# Reading a nanobody interface, variant by variant

The target is a prolyl-tRNA synthetase associated domain-containing protein from the Terrabacteria group.

Target sequence: MNKQEIFDFVDKQEIWHEVTEHEAAFTMEEALNMEMPYPDREAKNLFVRDDKKQNYYLITVCGPKRVQLKEFKKAQGTRRLSFASAEDLKEMLDVLPGSVSPLGLLNNEECNVKLFLDEEFVQGSGIIGIHPNENTATIWMKTEDLLTMIRRHGNEAQVVEL

Starting nanobody: EVQLLESGGGEVQPGGSLRLSCAASGFTFSVYFMSWYRQAPGKQREWVSIIDGGGYTRYAESVKGRFTISRDNAKNTLYLQMSSLRAEDTAVYYCARVDRAGSYISRDWFDYWGQGTLVTVKP

Predicted structure:
Amino acid sequence: MNKQEIFDFVDKQEIWHEVTEHEAAFTMEEALNMEMPYPDREAKNLFVRDDKKQNYYLITVCGPKRVQLKEFKKAQGTRRLSFASAEDLKEMLDVLPGSVSPLGLLNNEECNVKLFLDEEFVQGSGIIGIHPNENTATIWMKTEDLLTMIRRHGNEAQVVEL
Amino acid sequence: EVQLLESGGGEVQPGGSLRLSCAASGFTFSVYFMSWYRQAPGKQREWVSIIDGGGYTRYAESVKGRFTISRDNAKNTLYLQMSSLRAEDTAVYYCARVDRAGSYISRDWFDYWGQGTLVTVKP
């Protein structure tokens, strides 16, 4: 699913959502300098794999946070982790590096990428802002609705402290 | 093997133009962010420009309006069109592949870079 296919899919879910169209943001600093309706709900995504290239994870975290993969490894009991390649992104999620999103999991036909989602997104307003698989828009929705869509697709999703 | 080969450097007069090329091989060029860096003698490496797989671009403030980054994904080639060249643009220019699979990238993150091509702007 590309940007428009994601919009059509979300519309069919009959859930609250809001769309903000914007210029491509390459860095977190660029994204944080944009005027957004829910600025504390913007997500940052890391696509990672273990040292055996057997397990792939998507880590969705509050934008300003830094995720230390060594601490994540210890907390979640994984093997040693590193970023997946741009080829992995295209093959498994059909997205480019600047456009990584939990909605990319809807393109994961094997359902073998596990989502780890920052618990802060289920706290407070319960809103999350994520790309529609392209870095020129942000969709705002309830975090629980996102988790429902991902789990219904077939991927494992776990809410974690990051 | 990932290879990046820069070409097109040389000597130019102030106000002149030059086009740099970078031939890429050994990876799926079209899905990577690609970047130009430069390093003047005795100076730290400086980011110049970046382009994503879809053609969206960013520039360092010092080169905005004078340099244009572009790519030809069918030819696996990255370009830097330089115009209105100044003495401070004298440097070795490097093509680089950006290494990150996330929502956001750092312009200083790359896993492969070429040998560079020298650009000299004569006083």
């Amino acid at each position: 699913m590309n940007k428009q296919e994601i919009f059509d899919f979300v519309d069919k879910q009959e859930i609250w959502h809001e769309v903000t169209e914007h210029e491509a943001a390459f860095t977190m600093e660029e994204a944080l300098n944009m005027e957004m309706p829910y600025p504390d709900r913007e997500a940052k995504n890391l696509f990672v794999r273990d040292d055996k290239k057997q397990n792939y994870y998507l880590i969705t975290v509050c934008g300003p946070k830094r995720v230390q993969l060594k601490e994540f490894k210890k907390a979640q009991g994984t093997r040693r982790l590193s970023f997946a390649s741009a080829e992995d992104l295209k093959e498994m999620l059909d997205v480019l590096p600047g456009s990584v999103s939990p909605l990319g999991l809807l393109n994961n036909e094997e359902c073998n990428v596990k989502l780890f989602l920052d618990e802060e997104f289920v706290q407070g307003s319960g809103i999350i802002g994520i790309h529609p698989n392209e870095n020129t828009a942000t969709i705002w929705m309830k975090t629980e609705d996102l988790l429902t869509m991902i789990r219904r697709h077939g991927n494992e999703a776990q809410v974690v402290e990051l | 093997e990932v290879q990046l080969l820069e070409s097109g450097g040389g000597e130019v007069q102030p106000g002149g133009s030059l086009r740099l090329s970078c031939a890429a091989s050994g990876f799926t060029f079209s899905v990577y962010f690609m970047s130009w860096y430069r390093q003047a003698p005795g100076k730290q490496r400086e980011w110049v420009s970046i382009i994503d797989g879809g053609g969206y671009t960013r520039y360092a403030e010092s080169v905005k309006g004078r340099f244009t980054i572009s790519r030809d994904n069918a030819k696996n080639t990255l370009y830097l069109q330089m115009s209105s060249l100044r003495a401070e643009d004298t440097a070795v220019y490097y093509c680089a592949r950006v290494d990150r699979a996330g929502s956001y990238i750092s312009r200083d993150w790359f896993d492969y870079w070429g040998q560079g091509t020298l650009v000299t702007v004569k006083p």

Residues are numbered sequentially along each chain, without an antibody numbering scheme. Structures and mutation effects alike come from a computational model, and none is measured.

The site includes a target loop around Phe26, which all three of the nanobody's binding loops (CDRs) touch. CDR3 also pairs its backbone with the target strand at Asn45 and Phe47, while CDR1 meets the helix bearing Ala86 and Glu87. Each variant mutates the best nanobody so far, called the reference, and is compared with it.

## 1. Position 32

What happens with arginine in place of Tyr32 in CDR1?

Prediction: The variant is less likely to bind, by the model, and the start remains the reference. Tyr32 rests against the target's Ala86 and Glu87 and hydrogen-bonds to the latter. Arginine could in principle pair with that glutamate, but the model finds no reliable placement for the nanobody, suggesting that the ring's fit matters.

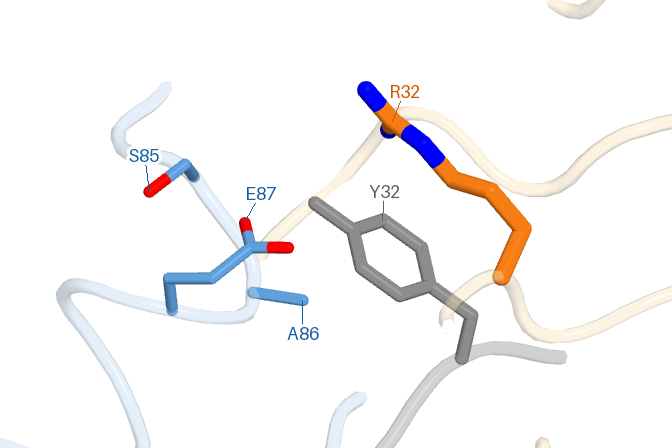
Arginine (orange) in place of Tyr32 (gray), with target Ala86 and Glu87 (blue). These views use one predicted model apiece and draw its polar contacts as dashes; the text follows the consensus of the predictions, so the two can differ.

## 2. Position 103

How does tyrosine in place of Ser103 in CDR3 fare?

Prediction: It is predicted to bind worse and is dropped. Ser103 lies against the target strand, hydrogen-bonding to the backbone of Asn45. A bulky ring may crowd this pairing, though the variant's structure is too uncertain to show it.

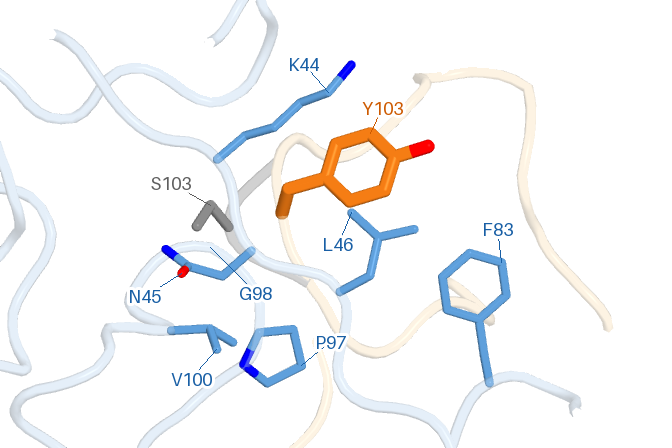
Tyrosine in place of Ser103, with target Lys44, Asn45 and Leu46.

## 3. Position 104

What about isoleucine in place of Tyr104 in CDR3?

Prediction: Binding is less likely, by the model, so tyrosine stays. Its ring nestles among target residues Ala25 to Met28, Ala31 and Lys44. No dependable complex emerges with isoleucine, whose shorter, branched side chain probably cannot cover the same surface.

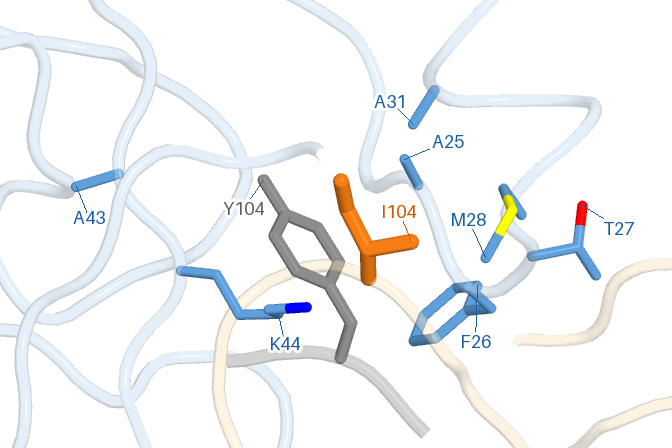
Isoleucine in place of Tyr104, with target Met28, Ala31 and Lys44.

## 4. Positions 32 and 104

What if arginine in place of Tyr32 accompanies phenylalanine in place of Tyr104?

Prediction: The pair is predicted to bind worse and is set aside. It alters contacts with both the target's Glu87 helix and its Phe26 loop, and the resulting arrangement is uncertain. Arginine is already unfavorable alone, so phenylalanine need not be responsible.

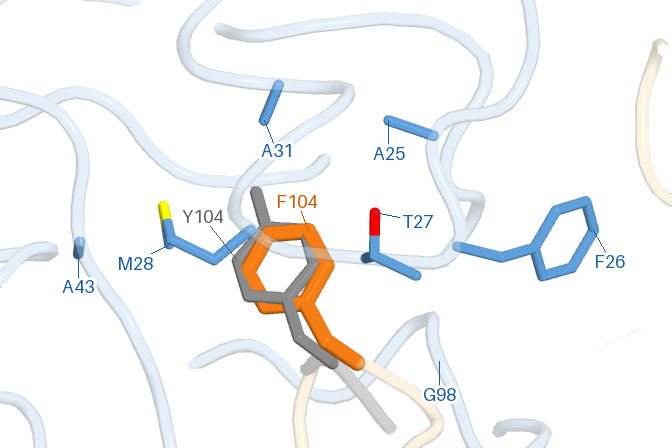
Phenylalanine in place of Tyr104, with target Phe26, Met28 and Ala31.

## 5. Position 104

What does phenylalanine in place of Tyr104 do alone?

Prediction: The variant is about as likely to bind, by the model, and the reference is unchanged. Phenylalanine touches the same target residues as tyrosine, so in this background the ring seems sufficient without its hydroxyl.

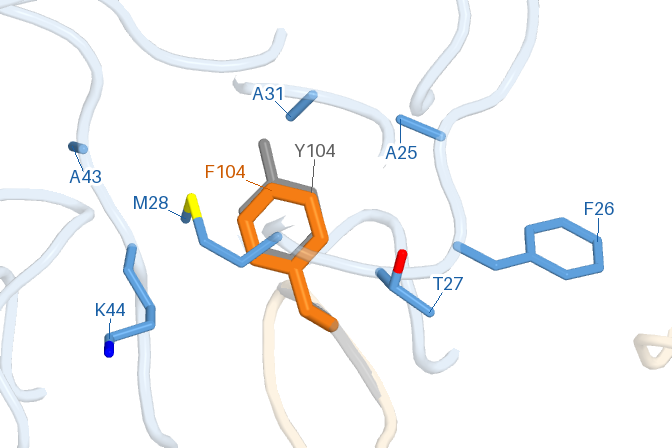
Phenylalanine in place of Tyr104, with target Met28, Ala31 and Lys44.

## 6. Position 33

What follows from methionine in place of Phe33 in CDR1?

Prediction: This variant is predicted to bind far better and becomes the reference. Methionine keeps the contacts with target Phe26 and Pro97 but gives up Gly98. Elsewhere, the binder's Val31 now touches target Glu87, and its Asp52 hydrogen-bonds to target Asn135. A flexible hydrophobic chain may let the neighboring loops settle more closely than a rigid ring does.

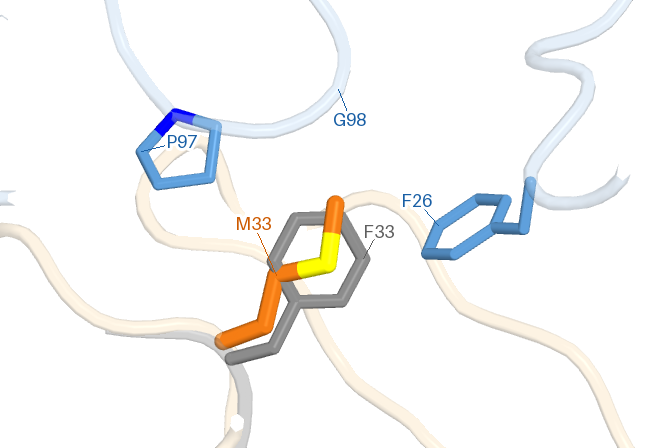
Methionine in place of Phe33, with target Phe26, Pro97 and Gly98.

## 7. Position 52

How does asparagine in place of Asp52 in CDR2 compare?

Prediction: The model rates it less likely to bind, and aspartate stays. Asparagine still touches target Phe26 but loses the hydrogen bond to Asn135, perhaps because the charged carboxylate is the better acceptor. A hydrogen bond from the binder's Tyr104 to target His131 also disappears.

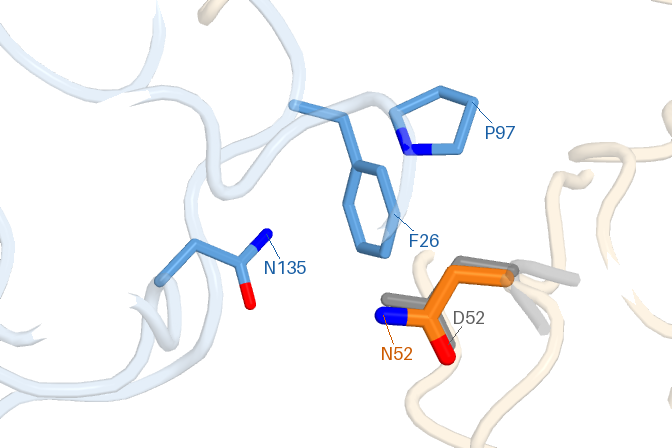
Asparagine in place of Asp52, with target Phe26, Pro97 and Asn135.

## 8. Positions 100 and 111

What comes of glutamate in place of Arg100 together with leucine in place of Asp111, both in CDR3?

Prediction: Binding becomes far more likely, by the model, and both mutations join the reference. Residue 100 leans on target Phe83 before and after, while residue 111 has no lasting contact in either form. The binder's Ala101 gains a contact with Phe83. These modest changes hardly explain the result, and neither mutation can be credited alone.

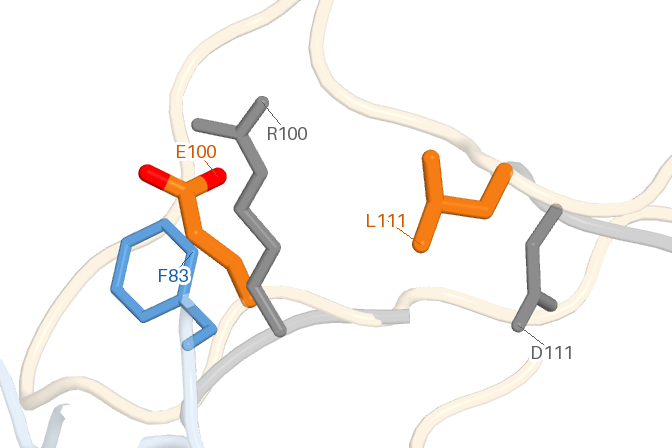
Glutamate in place of Arg100 and leucine in place of Asp111, with target Phe83.

## 9. Position 104

On this reference, what does phenylalanine in place of Tyr104 do?

Prediction: Here it is predicted to bind far worse and is rejected. The ring keeps target Ala25, Met28, Ala31 and Lys44 but loses Phe26 and Thr27. Since the same mutation is neutral in variant 5, the hydroxyl's value apparently depends on the rest of the nanobody.

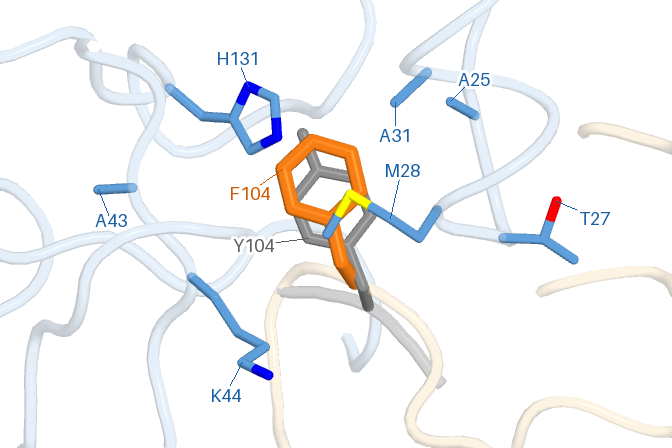
Phenylalanine in place of Tyr104, with target Thr27, Met28 and His131.

## 10. Position 58

What is the effect of isoleucine in place of Arg58 in CDR2?

Prediction: The nanobody is far less likely to bind, by the model, so arginine stays. Arg58 forms salt bridges with target Glu23 and Glu30, hydrogen-bonds to the backbone of Ala24 and lies against Phe26. With isoleucine, the nanobody docks differently and residue 58 meets target Lys90 instead. The positive charge plausibly helps set the orientation.

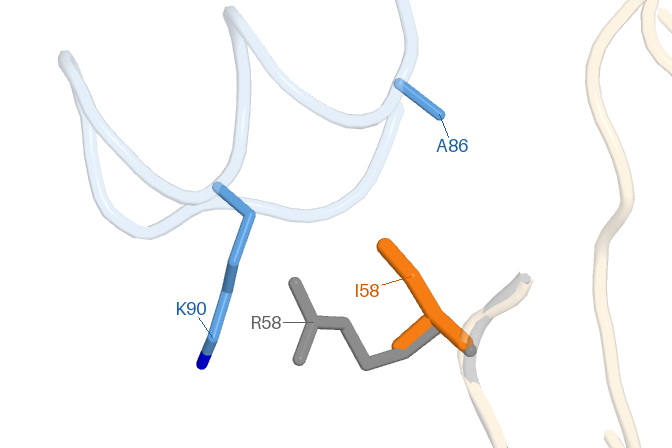
Isoleucine in place of Arg58 in superimposed designs, with target Ala86 and Lys90.

## 11. Position 54

How about alanine in place of Gly54 in CDR2?

Prediction: It is predicted to bind better and is carried forward as the reference. Either residue only grazes target Leu96, so the contacts offer no explanation. Alanine restricts backbone motion more than glycine and might steady the loop.

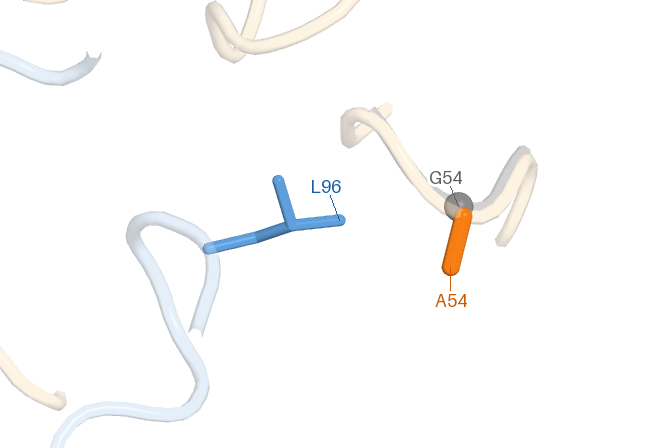
Alanine in place of Gly54, with target Leu96.

## 12. Positions 56 and 103

What happens with arginine in place of Tyr56 in CDR2 and glutamine in place of Ser103?

Prediction: Predicted binding is far worse, and neither is kept. Arginine retains target Thr136 and trades Ala24 for a salt bridge to Glu134 and a hydrogen bond to Asn135. Glutamine preserves the backbone pairing with target Asn45 and adds hydrogen bonds to Ala43 and His131. The new polar contacts may not repay the cost of shedding water, but the two mutations' effects cannot be separated.

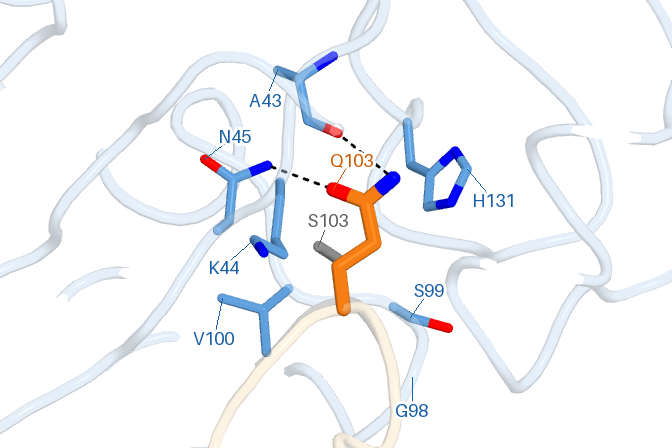
Glutamine in place of Ser103, with target Ala43, Asn45 and His131.

## 13. Position 58

With Ala54 in the binder, how does isoleucine in place of Arg58 fare?

Prediction: By the model, it is again far less likely to bind, and the reference stands. The complex cannot be placed with confidence. As in variant 10, isoleucine has no charge to offer target Glu23 and Glu30, a likely reason.

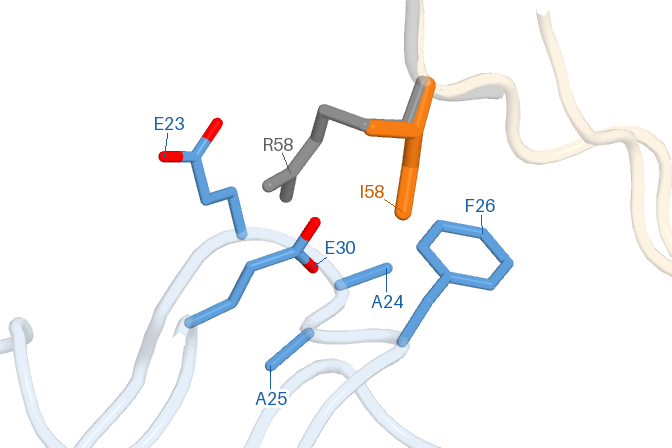
Isoleucine in place of Arg58 in superimposed designs, with target Glu23, Phe26 and Glu30.

## 14. Position 104

And phenylalanine in place of Tyr104 in this background?

Prediction: The variant is predicted to bind far worse, so tyrosine remains. The reference holds the ring between the target's Phe26 loop and Lys44, whereas the variant yields no trustworthy structure. The hydroxyl has no steady hydrogen bond to the target in this reference, leaving its role unexplained.

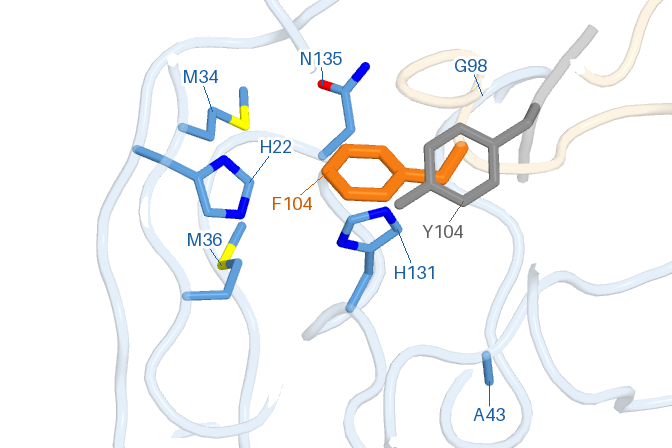
Phenylalanine in place of Tyr104, with target Ala43, His131 and Asn135.

## 15. Position 58

What does lysine in place of Arg58 do?

Prediction: It is predicted to bind about equally well, and the reference keeps arginine. Lysine loses target Glu30 but preserves the Glu23 salt bridge, the Ala24 hydrogen bond and the Phe26 contact. Set beside isoleucine, this suggests that a long, positive side chain is what counts.

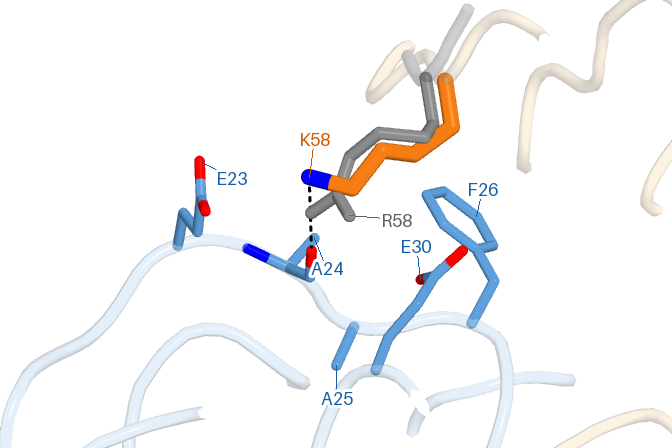
Lysine in place of Arg58, with target Glu23, Ala24, Phe26 and Glu30.

## 16. Positions 58 and 103

What results from proline in place of Arg58 plus glutamate in place of Ser103?

Prediction: The model finds binding far less likely, and both are discarded. No reliable arrangement emerges. Proline removes the partner of target Glu23 and Glu30, while glutamate puts bulk and charge beside the backbone of target Asn45. Either could be responsible.

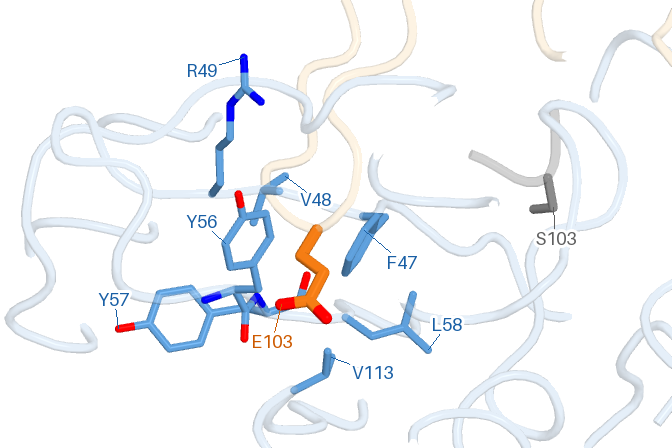
Glutamate in place of Ser103 in superimposed designs, with target Phe47, Val48 and Arg49.

## What the target asks of a binder

The best design is variant 11, which carries Met33, Ala54, Glu100 and Leu111 and is predicted to bind far better than the start.

Final sequence: EVQLLESGGGEVQPGGSLRLSCAASGFTFSVYMMSWYRQAPGKQREWVSIIDGAGYTRYAESVKGRFTISRDNAKNTLYLQMSSLRAEDTAVYYCARVDEAGSYISRDWFLYWGQGTLVTVKP

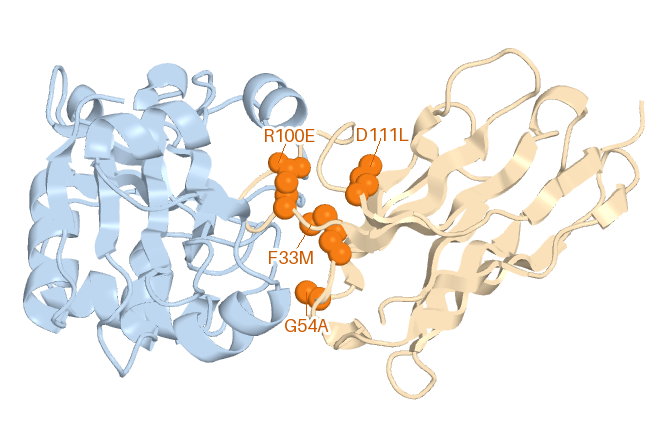
The final complex, with the target pale blue, the binder pale orange and side chains that differ from the start as orange spheres.

Around target Phe26, the predictions favor flexible, hydrophobic methionine at binder position 33, aspartate at 52 to reach target Asn135, and arginine or lysine at 58 facing target Glu23. They favor tyrosine at 32 against the target's Glu87 helix, small serine at 103 where the backbones pair, and tyrosine at 104. Alanine at 54 and the combination of Glu100 with Leu111 are also preferred, for less evident reasons.

The predictions argue against arginine at 32, asparagine at 52, losing the positive charge at 58 and enlarging residue 103, although only tyrosine is tested alone there. At 104 they disfavor isoleucine, and they tolerate phenylalanine only in the starting design, so a mutation that looks harmless in one background needs checking in the next.